The starting design is a 65-residue minibinder, two helices preceded by a loop, set against a bacterial type 12 methyltransferase. Every structure and binding effect described here is computed, with none measured.

Target sequence: MPTHPPGRQHPFGLNGRFTFFKGFLRRPAVVGSIIPSSRFLERRIVAAAEIAQARTVVELGPGTGGTTQAILNALPPTSRLLTLEIDPGFVSYLRSFPDPRLCVHLGSAERIGETLAEHGLARPDAVVSGIPFSNMPAECGRRILRAVWACLVPGGRFVAYQFVKRVAELDPATLGTPEVALEFLNVPPVRIFRWCKPMQAADAPDERHAVQRLYTAGSPPS

Starting binder: QDLWINEDSEDGKILTRLVDKELRLFFEGARLYNEGKLEEAEKAWEEADEVKEQLLDHQEEILSR

Predicted complex (target, then binder):
């Protein structure tokens, strides 16, 4: 019997842990009981980044392309996805994807702005990152975060998924405090961080005729 | 129905503690497995499963409020 009420996804068994382990350590899968799923994580990432309403999306560190495919599945037909990946093997694999909205770039996440320009792409409404910020020097992580923040449009979302909190702690002065979600159906569990870049007064919808309040600032959405 | 948490709240502190415990146990099991200590790895992963059950139970409780 599952240890959870009916209607809840069964806890991942040994094979779910083995599938994740294999991806990290390249060991053979345990046959016959694999229930691998990153679909719960992918669904939440796509929703958090508001991919269905995005025109230009950047994905950092796409790896084997699971999240890349989830983004493409939700991305509007006229929108574009740029992936930045430093591993040439992953780049080669991702370039085999048959989706014309996908642009795959071999390069550093620090160069998002330059890369967008090189490919003639607009500034992104969403940036999604699976880069392991915990495994890099803090200053390198901060440069990536600053590059992300600089290229995002006002109102744009930066969504990162990580095991630990480090990404939220690297540059709070620039990005502010993110919303945090926990995806428990992943094995192991994953944190999802979301930052929304503030709208500036010049970028806000033109409602001057209806509203003239200097002191009616609302709280940021949670 | 996605849960966004305040990590400074009592619920956030509980969930964070349990997530970190499950992560430690999961990766300890992976290390033991890589060292060929299969029985010990399975024990670590069984403990991780117990922690995950606590996490899911707590999440259900929060969502039922």
């Amino acid at each position: 019997m599952p240890t959870h009420p009916p209607g809840r996804q069964h806890p991942f068994g040994l094979n779910g842990r083995f599938t994740f382990f294999k991806g990290f350590l390249r060991r053979p899968a345990v046959v016959g009981s694999i229930i691998p799923s990153s679909r719960f994580l992918e669904r939440r990432i796509v929703a958090a980044a508001e991919i269905a309403q995005a025109r230009t999306v950047v994905e950092l560190g796409p790896g084997t392309g699971g999240t890349t495919q989830a983004i493409l599945n939700a991305l509007p037909p006229t929108s574009r996805l740029l992936t930045l990946e430093i591993d040439p093997g992953f780049v080669s694999y991702l370039r085999s994807f048959p989706d014309p909205r996908l642009c795959v770039h071999l390069g550093s996440a620090e160069r998002i702005g330059e890369t967008l320009a090189e490919h003639g792409l607009a500034r992104p409404d969403a940036v999604v990152s699976g880069i392991p910020f915990s495994n890099m020097p803090a200053e390198c992580g901060r440069r990536i975060l600053r590059a992300v923040w600089a290229c995002l449009v006002p109102g744009g979302r930066f969504v990162a998924y990580q095991f630990v909190k480090r990404v939220a702690e690297l540059d709070p002065a620039t990005l502010g405090t993110p919303e945090v979600a926990l995806e428990f159906l992943n094995v192991p569990p994953v944190r999802i961080f979301r930052w929304c870049k503030p709208m500036q007064a010049a970028d806000a919808p033109d409602e001057r005729h209806a509203v003239q309040r200097l002191y009616t600032a609302g709280s940021p959405p949670s | 129905q996605d849960l966004w948490i305040n990590e400074d709240s009592e619920d956030g502190k509980i969930l964070t503690r349990l997530v970190d415990k499950e992560l430690r146990l999961f990766f300890e099991g992976a290390r033991l497995y890589n060292e060929g200590k299969l029985e010990e790895a399975e024990k670590a992963w069984e403990e991780a499963d117990e922690v995950k059950e606590q996490l899911l139970d707590h999440q259900e409780e929060i969502l039922s409020r």

The binder's opening loop lies along a target strand, anchored by Trp4 and Ile5. Its first helix presents Val19, Leu23, Phe26 and Phe27 to a hydrophobic surface that includes the target's Phe163, Phe184, Pro188 and Pro189. From the second helix, Leu55 and Gln59 also reach Phe184, while Lys52 hydrogen-bonds to the nearby target backbone. This design is the first lead.

## Candidate 1: position 59

Q: What does changing the binder's Gln59 to Glu do?

A: Predicted binding stays about level. Both side chains rest against the target's Phe184, and their similar shapes may explain why. Binder Trp45 and Asp49 gain contacts, but the substitution is not kept.

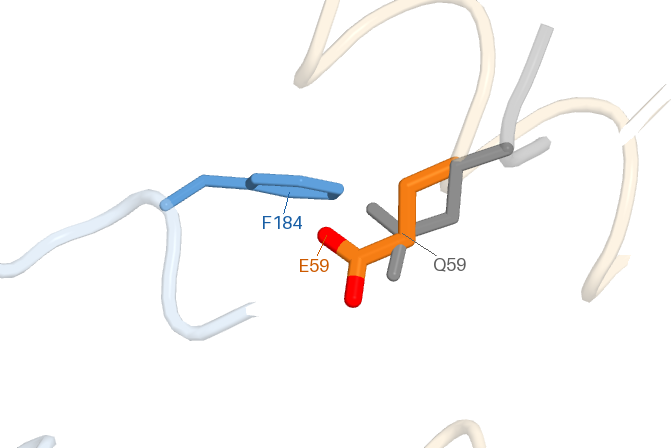
Gln59 to Glu beside target Phe184, with the old side chain in gray, the new one in orange and target residues in blue. Throughout, dashed lines are the polar contacts of just the one model drawn; the text goes by what most predictions agree on, which may be fewer bonds.

## Candidate 2: position 22

Q: How does Glu22 to Ile fare in the first helix?

A: It is predicted to bind worse. Glu22 lies against the target's Pro189, whereas the Ile variant cannot be placed reliably. A branched, uncharged side chain may fit this spot poorly.

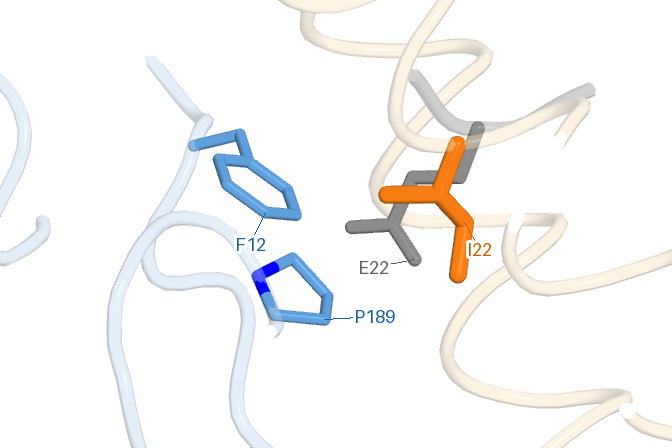
Glu22 to Ile, with target Phe12 and Pro189.

## Candidate 3: position 19

Q: What follows from Val19 to Gln?

A: The candidate is predicted to bind worse. Val19 nestles among the target's Leu182, Phe184 and Pro189, and with Gln the binder's position becomes uncertain. A polar amide probably gives up water here without finding hydrogen-bond partners.

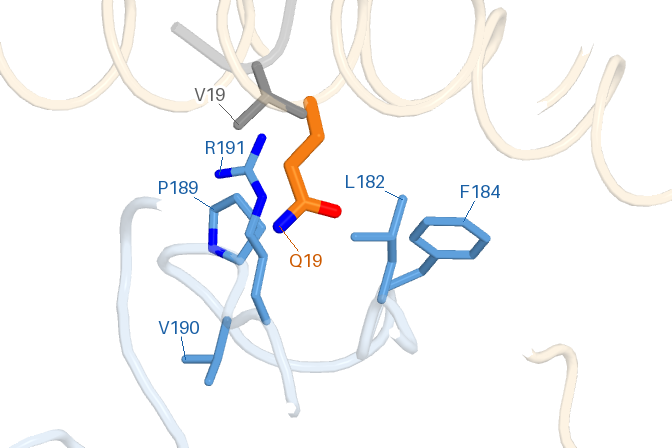
Val19 to Gln among target Leu182, Phe184, Pro189, Val190 and Arg191.

## Candidate 4: position 60

Q: Does Glu60 to Gly matter?

A: Predicted binding hardly moves. Neither residue, late in the second helix, keeps in touch with the target. New contacts from binder Trp4, Tyr33 and Glu53 bring no clear benefit, so Glu stays.

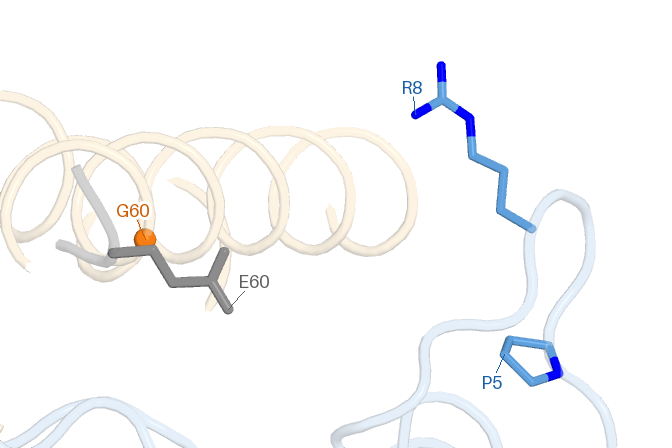
Glu60 to Gly, with target Pro5 and Arg8.

## Candidate 5: position 20

Q: What happens with Asp20 to Ser?

A: This one is predicted to bind worse. Asp20 forms a salt bridge from the first helix to the target's Arg191. Neutral Ser cannot replace that charge pairing, a likely reason why no dependable binding arrangement emerges.

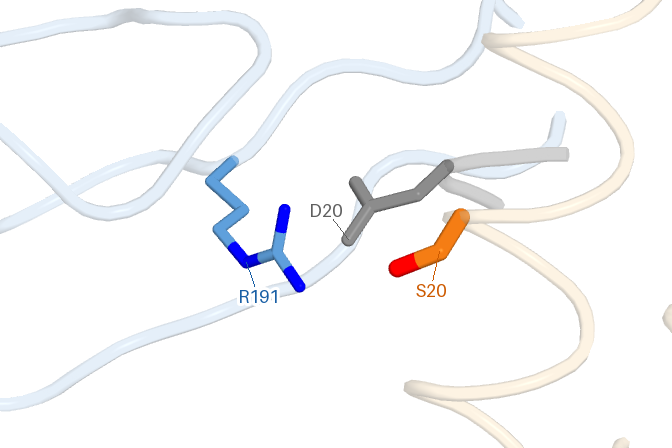
Asp20 to Ser beside target Arg191.

## Candidate 6: position 5

Q: And Ile5 to Gln, in the opening loop?

A: It is predicted to bind worse. Ile5 makes a backbone hydrogen bond with the target's Val180 and sets its side chain against Val180 and Leu182. The Gln variant has no trustworthy placement. Since Gln offers the same backbone groups, the loss of hydrophobic contact is the likelier cause.

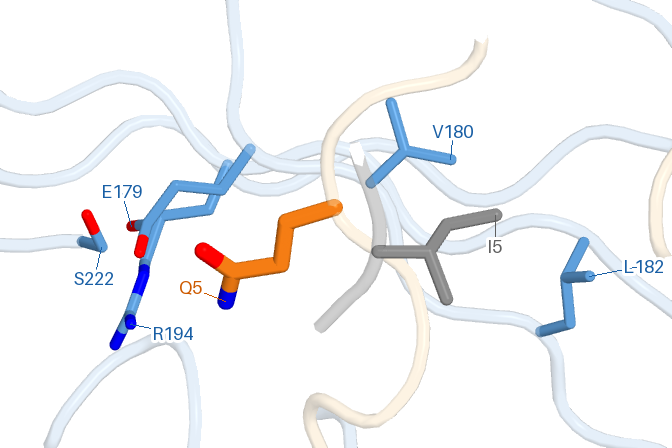
Ile5 to Gln, with the variant laid onto the earlier design's pose near target Glu179, Val180, Leu182 and Arg194.

## Candidate 7: position 3

Q: What comes of Leu3 to Tyr?

A: The prediction is essentially unchanged. Leu3 has a backbone hydrogen bond to the target's Arg44, while Tyr leans against that residue instead. One interaction may offset the other. Despite added contacts from binder Trp45 and Glu53, the current lead stands.

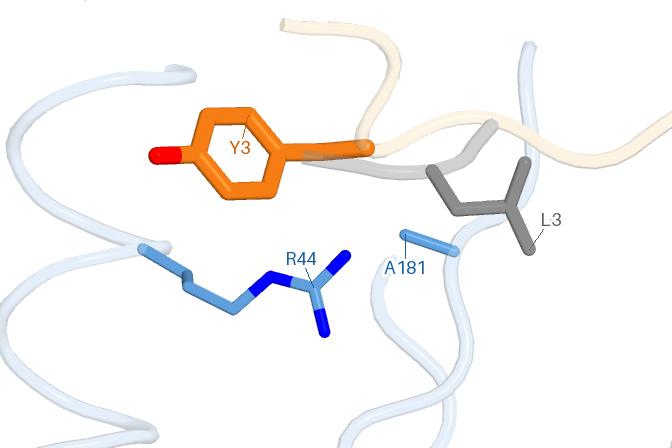
Leu3 to Tyr, with target Arg44 and Ala181.

## Candidate 8: position 26

Q: How does the binder respond to Phe26 to Glu?

A: It is predicted to bind worse. The Phe26 ring covers the target's Val187 and Pro188, and the Glu variant finds no convincing position. A charged carboxylate is probably a poor partner for that nonpolar surface.

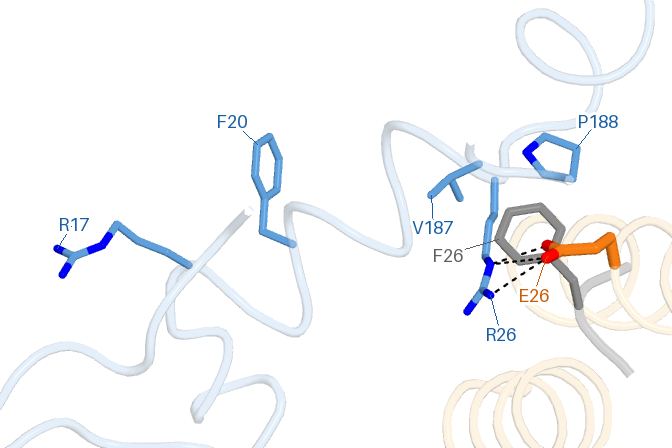
Phe26 to Glu, with target residues including Val187 and Pro188.

## Candidate 9: position 30

Q: What is the effect of Ala30 to Val?

A: The candidate is predicted to bind better and becomes the current lead. Ala30 makes no lasting contact from the first helix, but Val reaches the target's Val31, plausibly extending the hydrophobic interface. The binder also repositions: Trp4 gains target Ile192, and Leu3 loses its hydrogen bond to target Arg44.

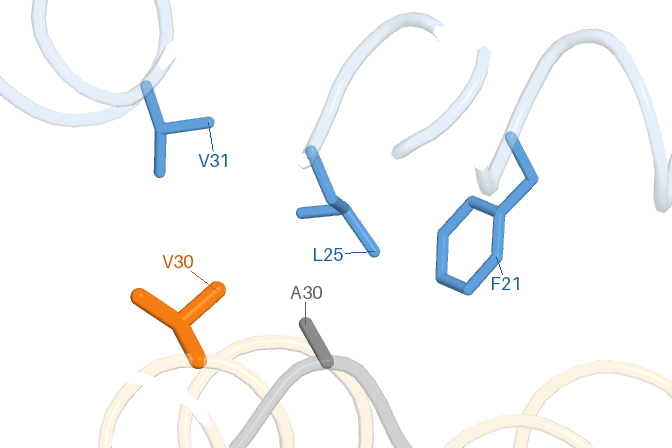
Ala30 to Val near target Phe21, Leu25 and Val31.

## Candidate 10: position 19

Q: With Val30 in place, what does Val19 to Phe do?

A: It is predicted to bind better, and Phe19 joins the current lead. The ring keeps the target's Leu182 and Pro189 and trades Phe184 for Val190 and Arg191 as the binder resettles. Unlike Gln, it keeps this position nonpolar, and its longer reach may help.

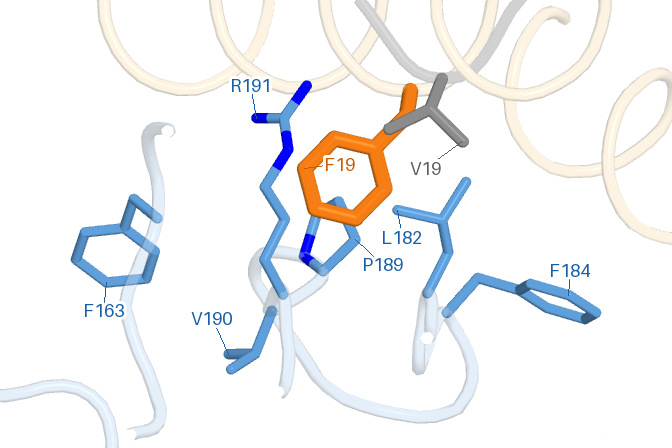
Val19 to Phe among target Phe163, Leu182, Phe184, Pro189, Val190 and Arg191.

## Candidate 11: position 22

Q: Does Glu22 to Asp make a difference?

A: Yes, it is predicted to bind better and is carried forward. Asp still touches the target's Pro189, and binder Glu53 picks up target Leu14. Given the Ile result, a short acidic residue may suit the site, though the contacts do not show why.

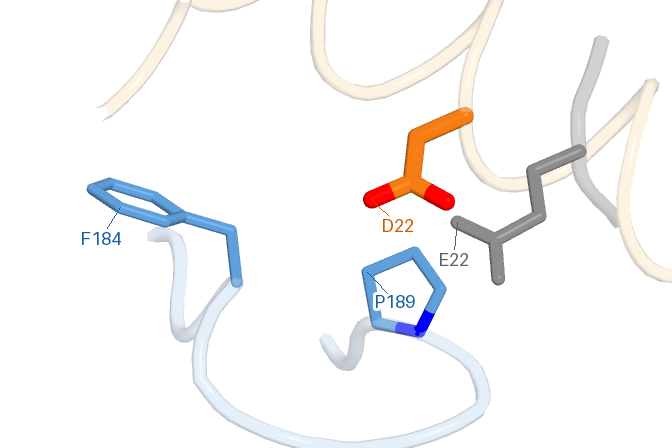
Glu22 to Asp, with target Phe184 and Pro189.

## Candidate 12: position 55

Q: What about Leu55 to Ala in the second helix?

A: This candidate is predicted to bind far better and takes over as the current lead. Ala still meets the target's Phe184, and binder Leu18 now reaches that ring too. Binder Asp2 gains a salt bridge to target Arg43, while Glu53 loses its Leu14 contact. The smaller side chain may let Phe184 settle more snugly between the helices.

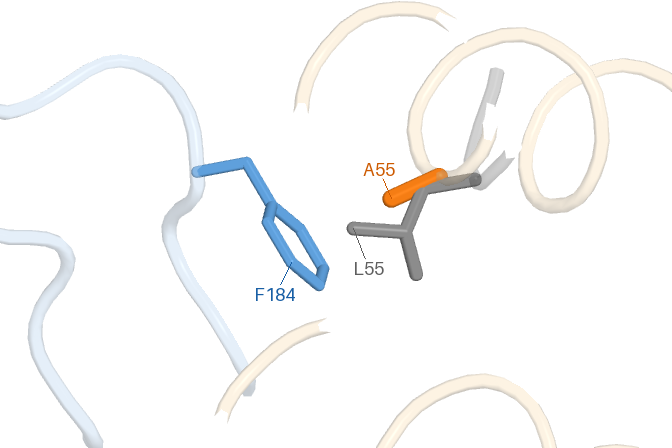
Leu55 to Ala beside target Phe184.

## Candidate 13: position 15

Q: Where does Leu15 to Pro leave the design?

A: It is predicted to bind worse. Both residues only graze the target's Leu182 and Phe184, and binder Glu7 even gains contacts, so lost contacts do not explain the result. Proline lacks a backbone amide hydrogen and may disturb the first helix.

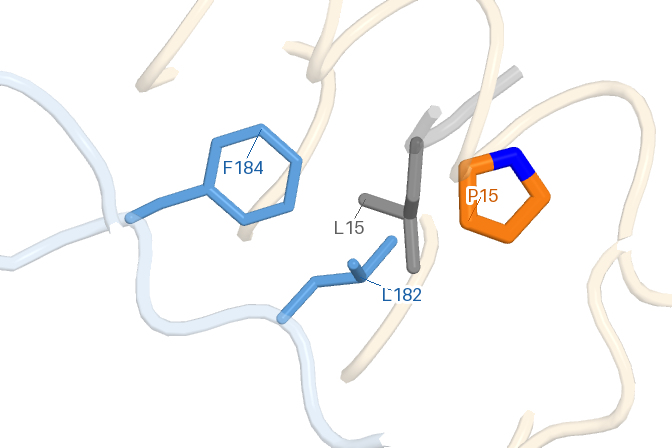
Leu15 to Pro near target Leu182 and Phe184.

## Candidate 14: position 19

Q: What happens on reverting Phe19 to Val?

A: Predicted binding is about the same, and Phe stays. Val retains the target's Leu182, Phe184 and Pro189 but gives up Val190 and Arg191, while binder Glu7 and Leu56 gain contacts. The earlier advantage of Phe seems to depend on the rest of the design.

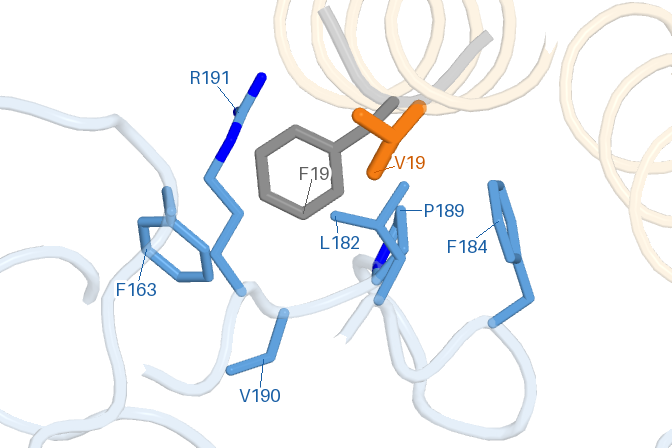
Phe19 to Val among target Phe163, Leu182, Phe184, Pro189, Val190 and Arg191.

## Candidate 15: position 55

Q: How does Ala55 to Lys compare?

A: It is predicted to bind far worse. Lys still touches the target's Phe184, but binder Asp2, Leu3 and Phe26 lose their links to target Arg43, Arg44 and Phe24, respectively. A long, charged side chain may crowd Phe184 and unsettle the wider interface, consistent with Ala outdoing Leu.

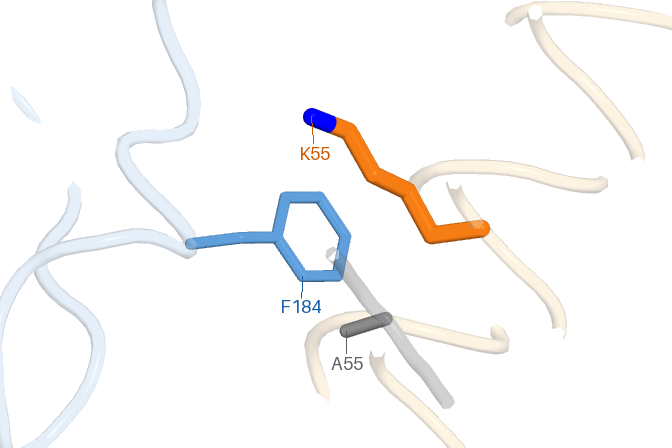
Ala55 to Lys beside target Phe184.

## Candidate 16: position 7

Q: What does Glu7 to Leu bring to the opening loop?

A: There is little predicted change, so Glu remains. A salt bridge to the target's Lys165 gives way to a nonpolar contact with Val180. Binder Ile5 loses its side-chain contact with Val180 and Leu56 gains target Phe184, so the exchanges may cancel out.

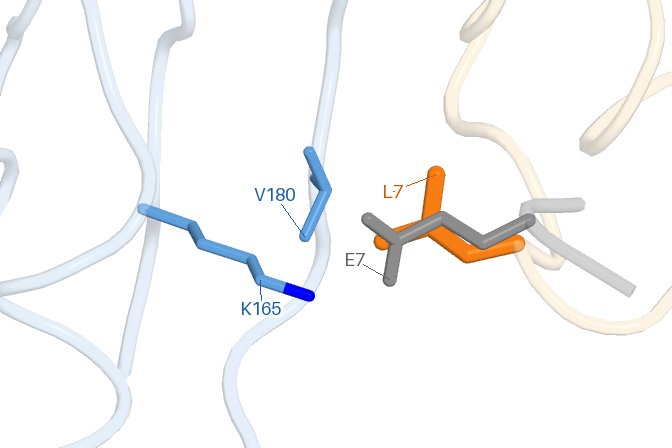
Glu7 to Leu, with target Lys165 and Val180.

## Candidate 17: position 53

Q: Does Glu53 to Gln alter the picture?

A: Predicted binding holds roughly steady, and the current lead is retained. Glu53 pairs with the target's Arg17 from the second helix, while Gln has no consistent partner. That salt bridge seems dispensable, perhaps because binder Asp49 also pairs with Arg17 in the current lead.

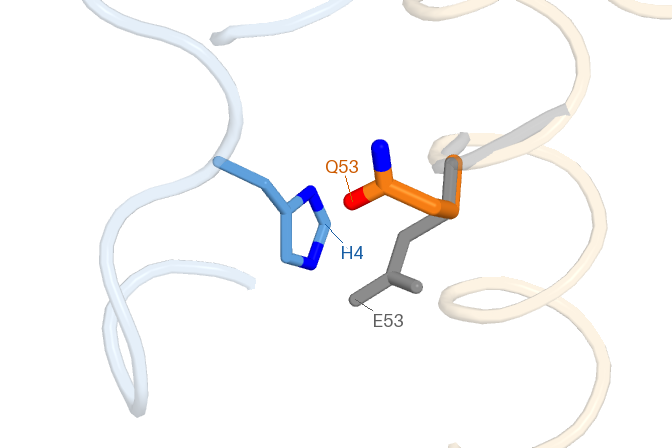
Glu53 to Gln near target His4, with the old binder laid onto the new pose.

## Candidate 18: position 59

Q: What results from Gln59 to Val?

A: The two are predicted to bind about equally, and Gln is kept. Gln59 touches the target's Phe184 and hydrogen-bonds to the backbone of Leu182. Val does neither, and binder Leu18 also loses Phe184. As with Glu earlier, the position appears tolerant.

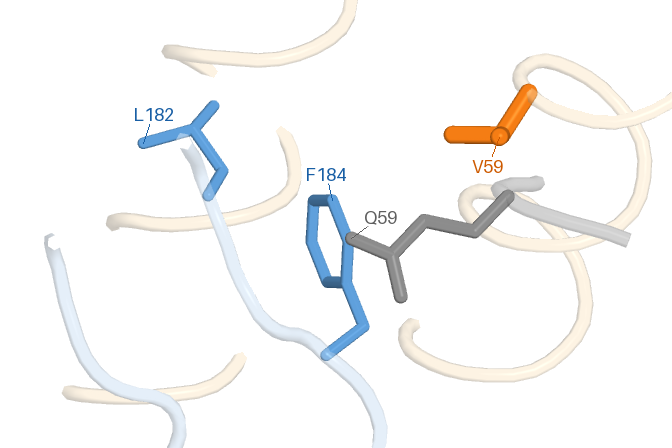
Gln59 to Val, with target Leu182 and Phe184.

## What the target wants

The best design overall is candidate 12, which combines Ala30 to Val, Val19 to Phe, Glu22 to Asp and Leu55 to Ala. It is predicted to bind far better than the start, with a confidently modelled interface.

Final binder: QDLWINEDSEDGKILTRLFDKDLRLFFEGVRLYNEGKLEEAEKAWEEADEVKEQALDHQEEILSR

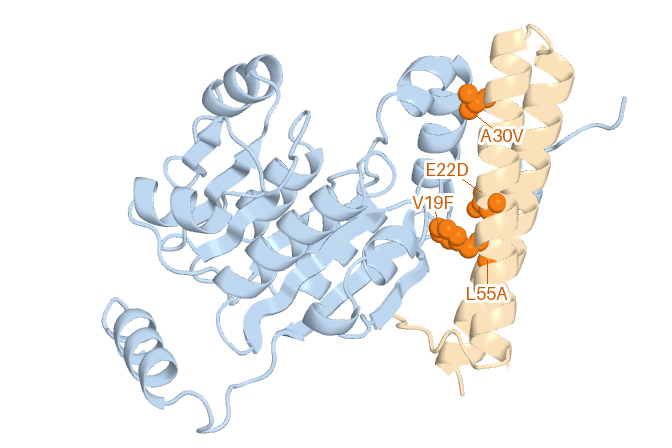
The final complex, with the target in pale blue, the binder in pale orange and side chains that differ from the start as orange spheres.

The predictions favor a hydrophobic center: binder Ile5 against target Val180 and Leu182, Phe or Val at binder position 19 by target Pro189, and binder Phe26 over target Val187 and Pro188. Val at binder position 30 extends this surface, meeting target Phe24 in the final model. Binder Trp4, Leu23 and Trp45 add broad contacts, though none is varied here.

The largest predicted gain comes from a small residue, Ala, at binder position 55 beside target Phe184. Among binder charges, the predictions favor Asp20 opposite target Arg191 and Asp at position 22, while positions 3, 7, 53, 59 and 60 tolerate the substitutions tried. They argue against polar or charged replacements at 5, 19 and 26, Ser at 20, Ile at 22, Pro at 15 and, most strongly, Lys at 55.